# Binding an acidic surface with a nonpolar patch: a nanobody against a DUF6894 protein

A site that mixes carboxylates with nonpolar side chains poses a chemical problem: a binder must cover the oily groups without stripping water from charges it cannot pair. The target here, a DUF6894 domain-containing protein from the Rhizobium/Agrobacterium group, presented such a site across helix, strand and loop.

Target sequence: MARYFFDLINGDGPVRDNEGQEISTREEISREVSRILSDIAREEFPERGKGAISIEVRNEHGQPVFTGRLSFQTQWHDEPEL

Starting nanobody: QVQLQESGGGLVQPGSSLRLSCAASGFYIKFYNLHWVRQAPGKGPEWVSIINPQGGETNYATSVKGRFSISRDNPSKTLYLQMNSLRPEDSAVYYCARGAFSPVPVDLDYLLKYRGQGTQVTVSS

In silico complex, binder last:
Amino acid sequence: MARYFFDLINGDGPVRDNEGQEISTREEISREVSRILSDIAREEFPERGKGAISIEVRNEHGQPVFTGRLSFQTQWHDEPEL
Amino acid sequence: QVQLQESGGGLVQPGSSLRLSCAASGFYIKFYNLHWVRQAPGKGPEWVSIINPQGGETNYATSVKGRFSISRDNPSKTLYLQMNSLRPEDSAVYYCARGAFSPVPVDLDYLLKYRGQGTQVTVSS
């Protein structure tokens, strides 16, 4: 097991994870990133027409080891008058 | 689903202290600003305090600055409000509230959307 830190990146600079989380496998890191991205997107994207969020995972030495990115956009098309 | 539950309110005398707690679930609190909002009977809601996701940056309404202290414990998913030197005008229902996805600023109307059921604080002689 090792401790990993899940920083959120959304365009205005990172929200650093100073607590971290003990994780045993690379697959668990990937699953946790997917859960975080999905959870945030569920709350944030319905209120926005577009967005992108990233999670950068750091090890105990501050080295990036994994990145997940999720992006969302919508577009209205004009309706003809009459 | 976002769930917030406040506790620690009560009836106290002026000058007393209370510590409010807020248990959070259904979201990753470590990525959100958290707030306290209060509402006295017959009055509009009042913003009280904010704390950033990491806990290092705080701010307070002028009416409580110097007397109240906001803190958070992300591992236990808990937000706190230490209230010292309580006055009768601090009597209200206190709500914890989730801010917008950080670092986006929010207004009071947004905060009322993502709040708990509240805990009553009554300060009287």

All structures and binding outcomes below were computed predictions, not measurements. Residues are numbered sequentially along each chain, without an antibody scheme. Each design was made from, and compared with, the best one so far, called the reference.

## F27H

The binder with F27H was predicted to underperform the reference. Its Phe27, in CDR1, had only grazed target Asp39, which explained little, and the variant could not be placed reliably.

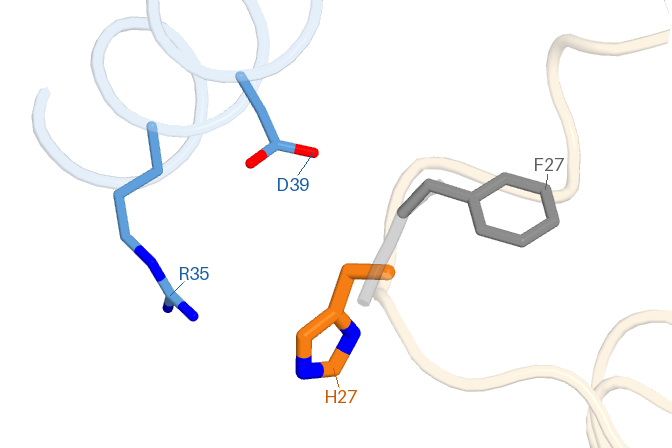
F27H overlaid on the earlier pose, with the old side chain gray, the new one orange, and target Arg35 and Asp39 blue. Only one of the repeated predictions is pictured each time, with dashes for its possible hydrogen bonds; the discussion ignores those that don't recur across predictions.

## Q54W and K113H

With Q54W and K113H, the modelled binder held the target less firmly. Its Gln54 had hydrogen-bonded to the backbone of target Arg16, and its Lys113 had formed a salt bridge with target Glu47. The new pose was uncertain, but bulky tryptophan and mostly neutral histidine could each have disrupted a polar link.

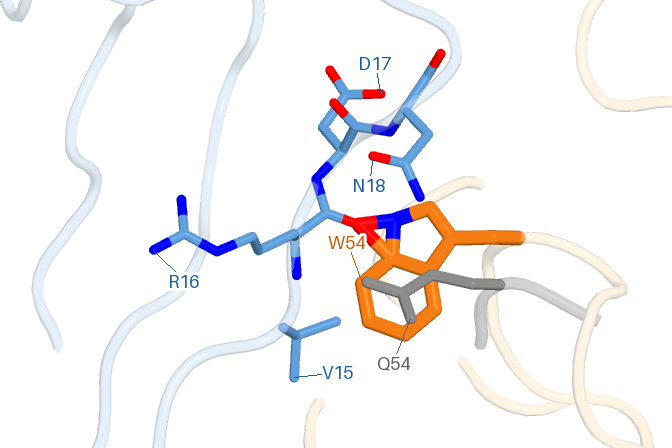
Q54W beside target Val15, Arg16, Asp17 and Asn18.

## F31L and S102V

Once F31L and S102V were in the sequence, predicted affinity was lower. Binder Phe31 had covered target Leu8, Ile36 and Ile40, whereas binder Ser102 merely brushed target Asn10 and Val15. Leucine may have filled the nonpolar patch less well, although no dependable structure emerged and neither replacement was tested alone.

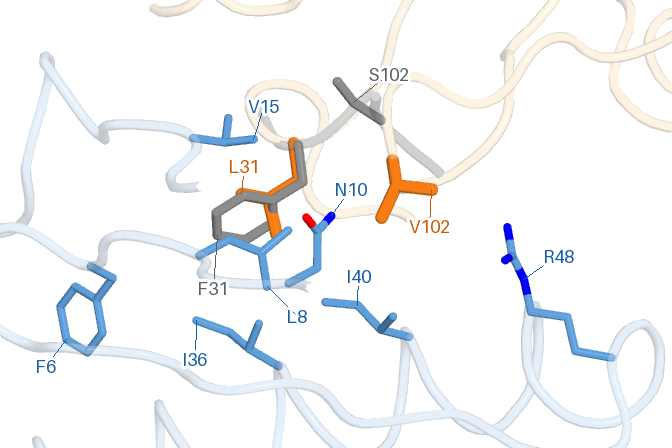
F31L and S102V with target Leu8, Asn10, Val15, Ile36 and Ile40.

## G26A and Y28N

The computed change in binding for G26A with Y28N was a decrease. Binder Gly26 had scarcely reached target Asp39, while binder Tyr28 lay against Ile36 and Asp39 on the target helix. With the new geometry unresolved, a stiffer loop and a missing ring were both plausible causes.

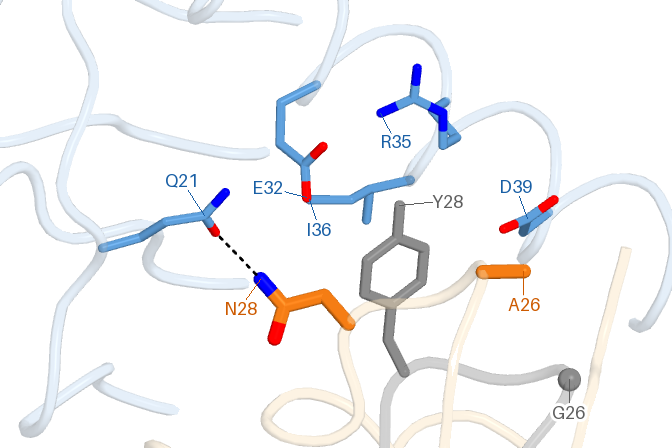
G26A and Y28N near target Glu32, Arg35, Ile36 and Asp39.

## P53G and P103T

Comparing P53G plus P103T with the reference gave the predicted advantage to the reference. Binder Pro53 had rested on target Val15, and binder Pro103 on target Asp12. Proline restricts the backbone, so the replacements may have loosened CDR2 and CDR3, though no trustworthy pose confirmed this.

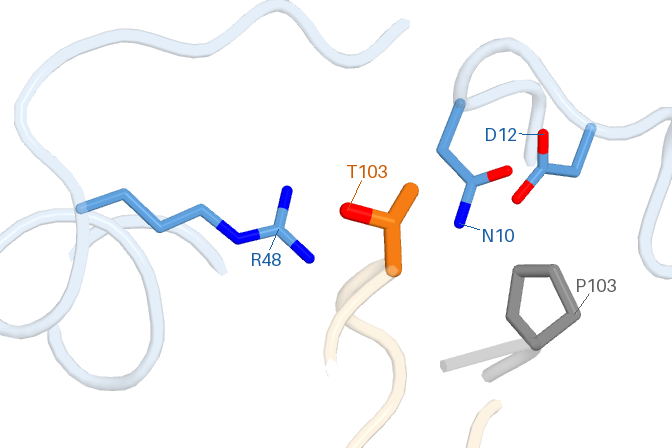
P103T overlaid on the earlier pose, near target Asn10, Asp12 and Arg48.

## Y28F

The binder with Y28F fell short of the reference in predicted binding. It kept the ring that had met target Ile36 and Asp39 and lost only the hydroxyl. This suggested a polar role for that group, although the variant's placement was uncertain. The starting nanobody remained the reference.

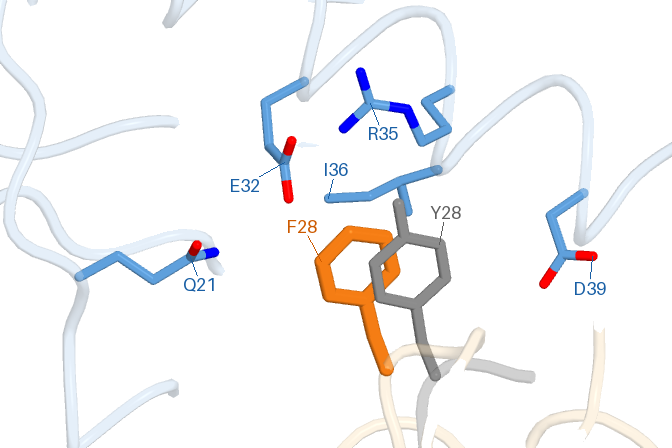
Y28F among target Gln21, Glu32, Ile36 and Asp39.

## A100K and V104R

With A100K and V104R, the binder was predicted to hold the target more firmly, and this design became the reference. In CDR3, Lys100 just reached target Glu44, where alanine had made no steady contact. Binder Val104 had skimmed target Arg48, but Arg104 found no lasting partner. Binder Phe101 also lost target Asn10 and Ile53, and binder Pro103 lost target Asp12.

These contacts did not explain the gain. Longer-range attraction between the added positive charges and the acidic surface was one possibility.

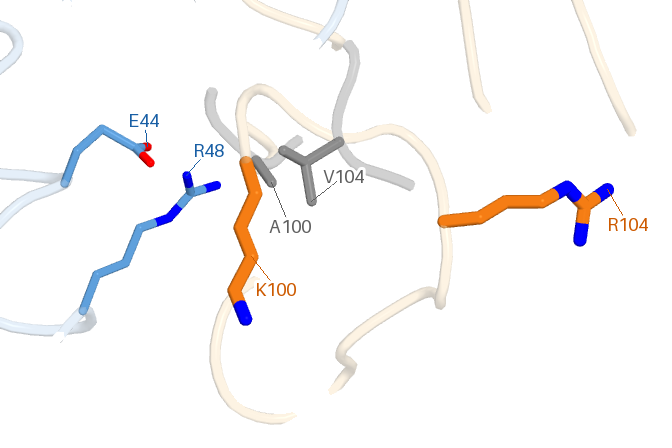
A100K and V104R with target Glu44 and Arg48.

## G56D and F101R

Once G56D and F101R were introduced, expected affinity was about unchanged, and neither was kept. Binder position 56 had no steady contact before or after. At binder position 101, arginine retained target Leu8 and Glu44 but gave up Ile40, while adding a salt bridge to Glu44 and a hydrogen bond to the target's Gly13 backbone. Polar gains may have offset lost packing.

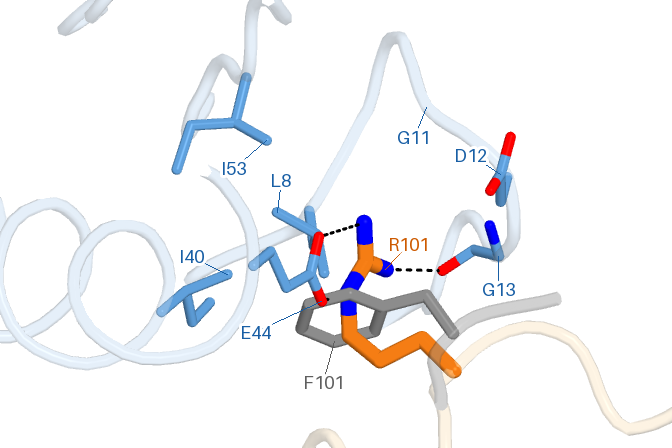
F101R with target Leu8, Gly13, Ile40 and Glu44.

## F101Y

For F101Y, the predicted effect was a decrease in binding. Tyrosine kept the packing against target Leu8, Ile40 and Glu44 and added Asn10, while binder Pro103 regained target Asp12. The extra contact did not help, perhaps because the hydroxyl entered the interface without a hydrogen-bond partner.

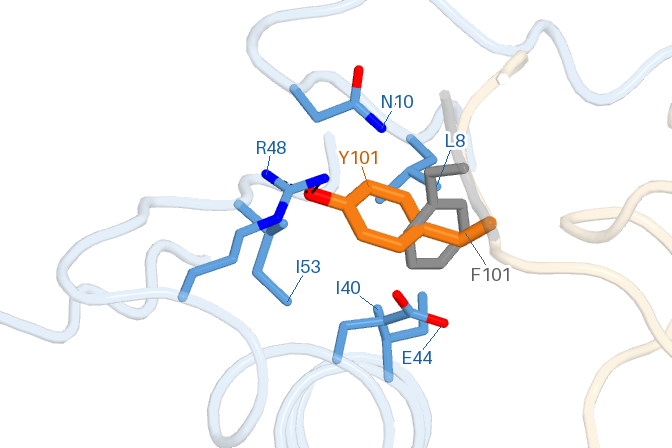
F101Y with target Leu8, Asn10, Ile40 and Glu44.

## Y32D and R98Y

Between Y32D plus R98Y and the reference, the predicted advantage lay heavily with the reference. Binder Tyr32 had lightly touched target Asp39, Ile40 and Glu43, and binder Arg98 had formed a salt bridge with that glutamate. No reliable pose resulted, but removing a cation while adding an anion probably suited this acidic helix poorly.

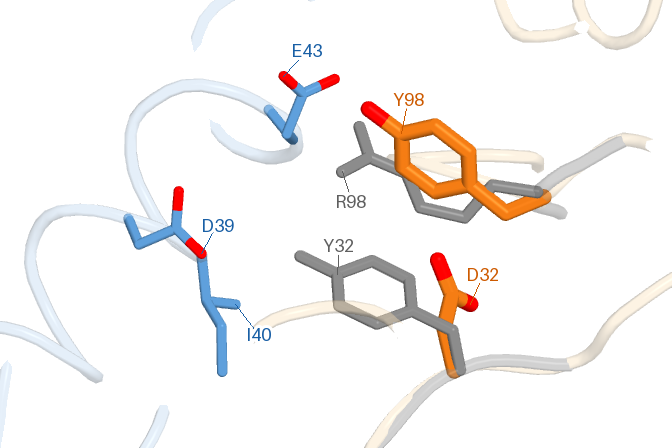
Y32D and R98Y overlaid on the earlier pose, beside target Asp39, Ile40 and Glu43.

## F27W and Y28R

The binder with F27W and Y28R was computed to bind far worse than the reference. There, binder Phe27 was peripheral, but Tyr28 hydrogen-bonded to target Glu32 and lay along target Arg35, Ile36 and Asp39. The variant's geometry was unclear, so either the loss of tyrosine or crowding by tryptophan could have been responsible.

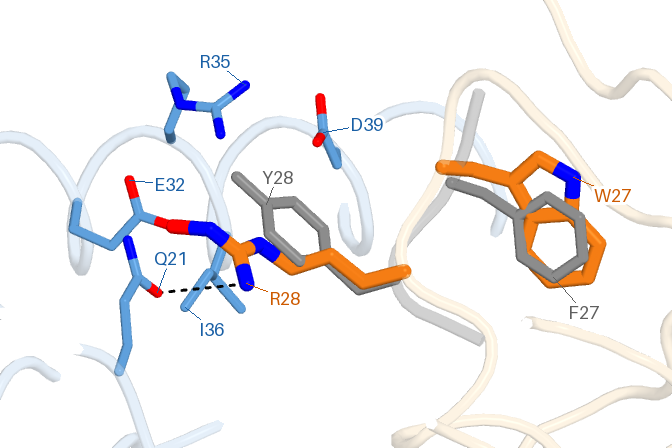
F27W and Y28R near target Glu32, Arg35, Ile36 and Asp39.

## Q54W and R98K

With Q54W and R98K, the modelled binder held the target far less firmly. The replacements put at risk Gln54's bond to the target Arg16 backbone and Arg98's salt bridge to target Glu43. Lysine keeps the charge but lacks arginine's broad hydrogen-bonding group. Both designs containing Q54W fared worse, but neither isolated it or gave a convincing pose.

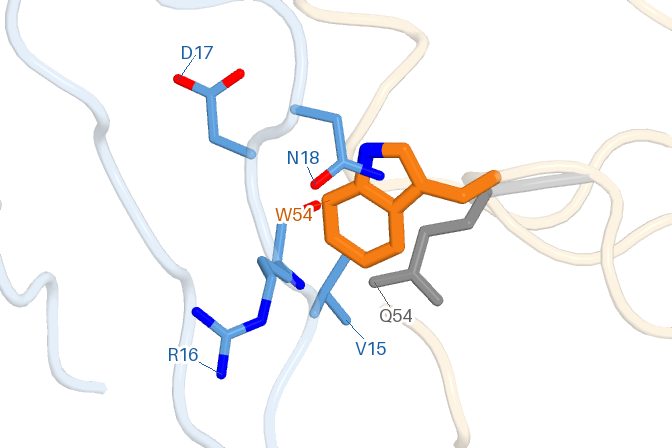
Q54W overlaid on the earlier pose, beside target Val15 through Asn18.

## F101T

Once F101T was in place, predicted affinity was higher, and the replacement was carried forward. Threonine preserved phenylalanine's contacts with target Leu8, Ile40 and Glu44, and added side-chain and backbone hydrogen bonds with target Asn10 and Glu44. Binder Lys100 and Arg104 now formed salt bridges with target Glu47 and Asp12, respectively. A small polar residue apparently let CDR3 settle where its charges could pair.

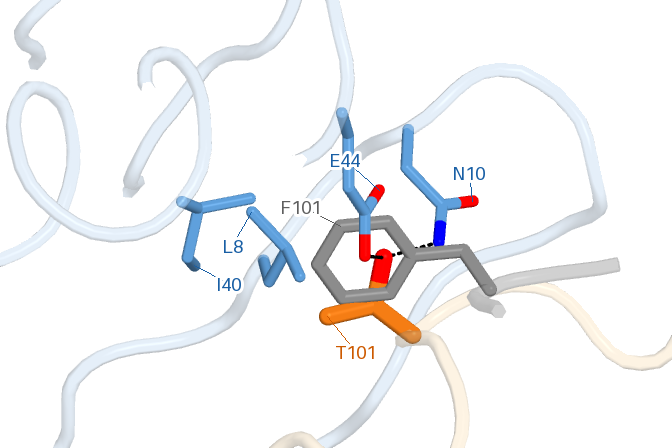
F101T with target Leu8, Asn10, Ile40 and Glu44.

## T101R

The computed change for T101R was a drop in binding. Arginine again reached the target Gly13 backbone and paired with target Glu44, but lost threonine's hydrogen bonds and its contact with target Ile40. The salt bridges of binder Lys100 and Arg104 disappeared, as did a hydrogen bond from binder Ser102 to target Asp12. The long side chain seemed to gain its partners at its neighbours' expense, and threonine stayed.

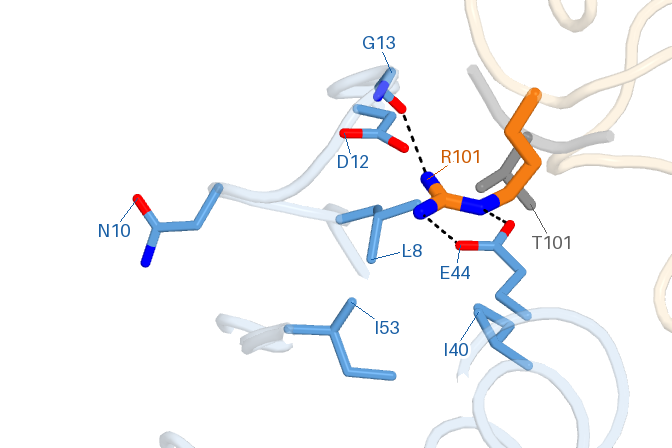
T101R with target Asn10, Asp12, Gly13, Ile40 and Glu44.

## K30R and F31Y

Set against the reference, K30R with F31Y had the predicted advantage, and both were kept. Binder Arg30 preserved lysine's salt bridge to target Asp17. Binder Tyr31 still covered target Leu8, Ile36 and Ile40, added Val15, and exchanged packing on target Phe6 for a hydrogen bond to its backbone. Binder Tyr28 lost touch with target Arg35. The new bond may have helped, but the two contributions could not be separated.

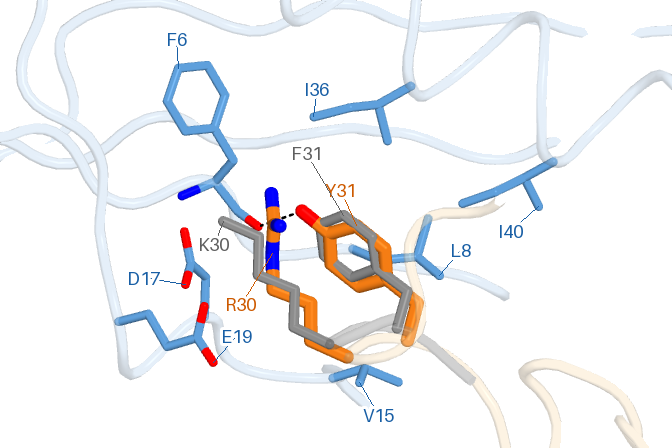
K30R and F31Y with target Phe6, Leu8, Val15, Asp17, Ile36 and Ile40.

## R30Y

The binder with R30Y was predicted to underperform the reference by a wide margin. Tyrosine offered target Asp17 a hydrogen bond in place of the salt bridge. Binder Tyr28 gained bonds to target Gln21 and Glu32 but left Asp39, and binder Tyr31 lost target Ile36 and Ile40. The replacement seemed both to remove a charge pair and to shift CDR1 on the helix.

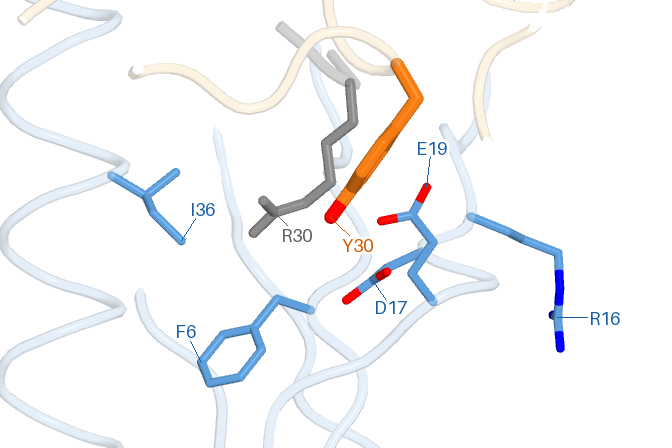
R30Y near target Arg16, Asp17 and Glu19.

## The resulting design and the target's preferences

The best design carried K30R, F31Y, A100K, F101T and V104R. Its interface was modelled with confidence, and its predicted binding far exceeded that of the start.

Final sequence: QVQLQESGGGLVQPGSSLRLSCAASGFYIRYYNLHWVRQAPGKGPEWVSIINPQGGETNYATSVKGRFSISRDNPSKTLYLQMNSLRPEDSAVYYCARGKTSPRPVDLDYLLKYRGQGTQVTVSS

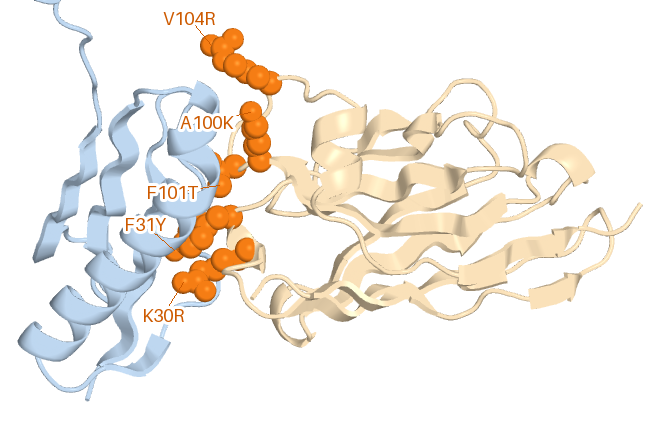
The final complex, with the target pale blue, the binder pale orange and the replaced side chains as orange spheres.

The predictions favored aromatic cover from CDR1: Tyr28 against the target helix, and Tyr31 over target Leu8, Ile36 and Ile40. At binder position 101 they preferred small, hydrogen-bonding threonine to phenylalanine, tyrosine or arginine.

Around this core they favored cations facing the target's acids: Arg30 with Asp17, Arg98 with Glu43, Lys100 and Lys113 with Glu47, and Arg104 with Asp12. They disfavored histidine at binder position 27, phenylalanine at 28 and tyrosine at 30. More tentatively, since these replacements came in pairs, they argued against an acid at binder position 32 and against giving up the binder's Pro53, Gln54, Arg98, Pro103 or Lys113.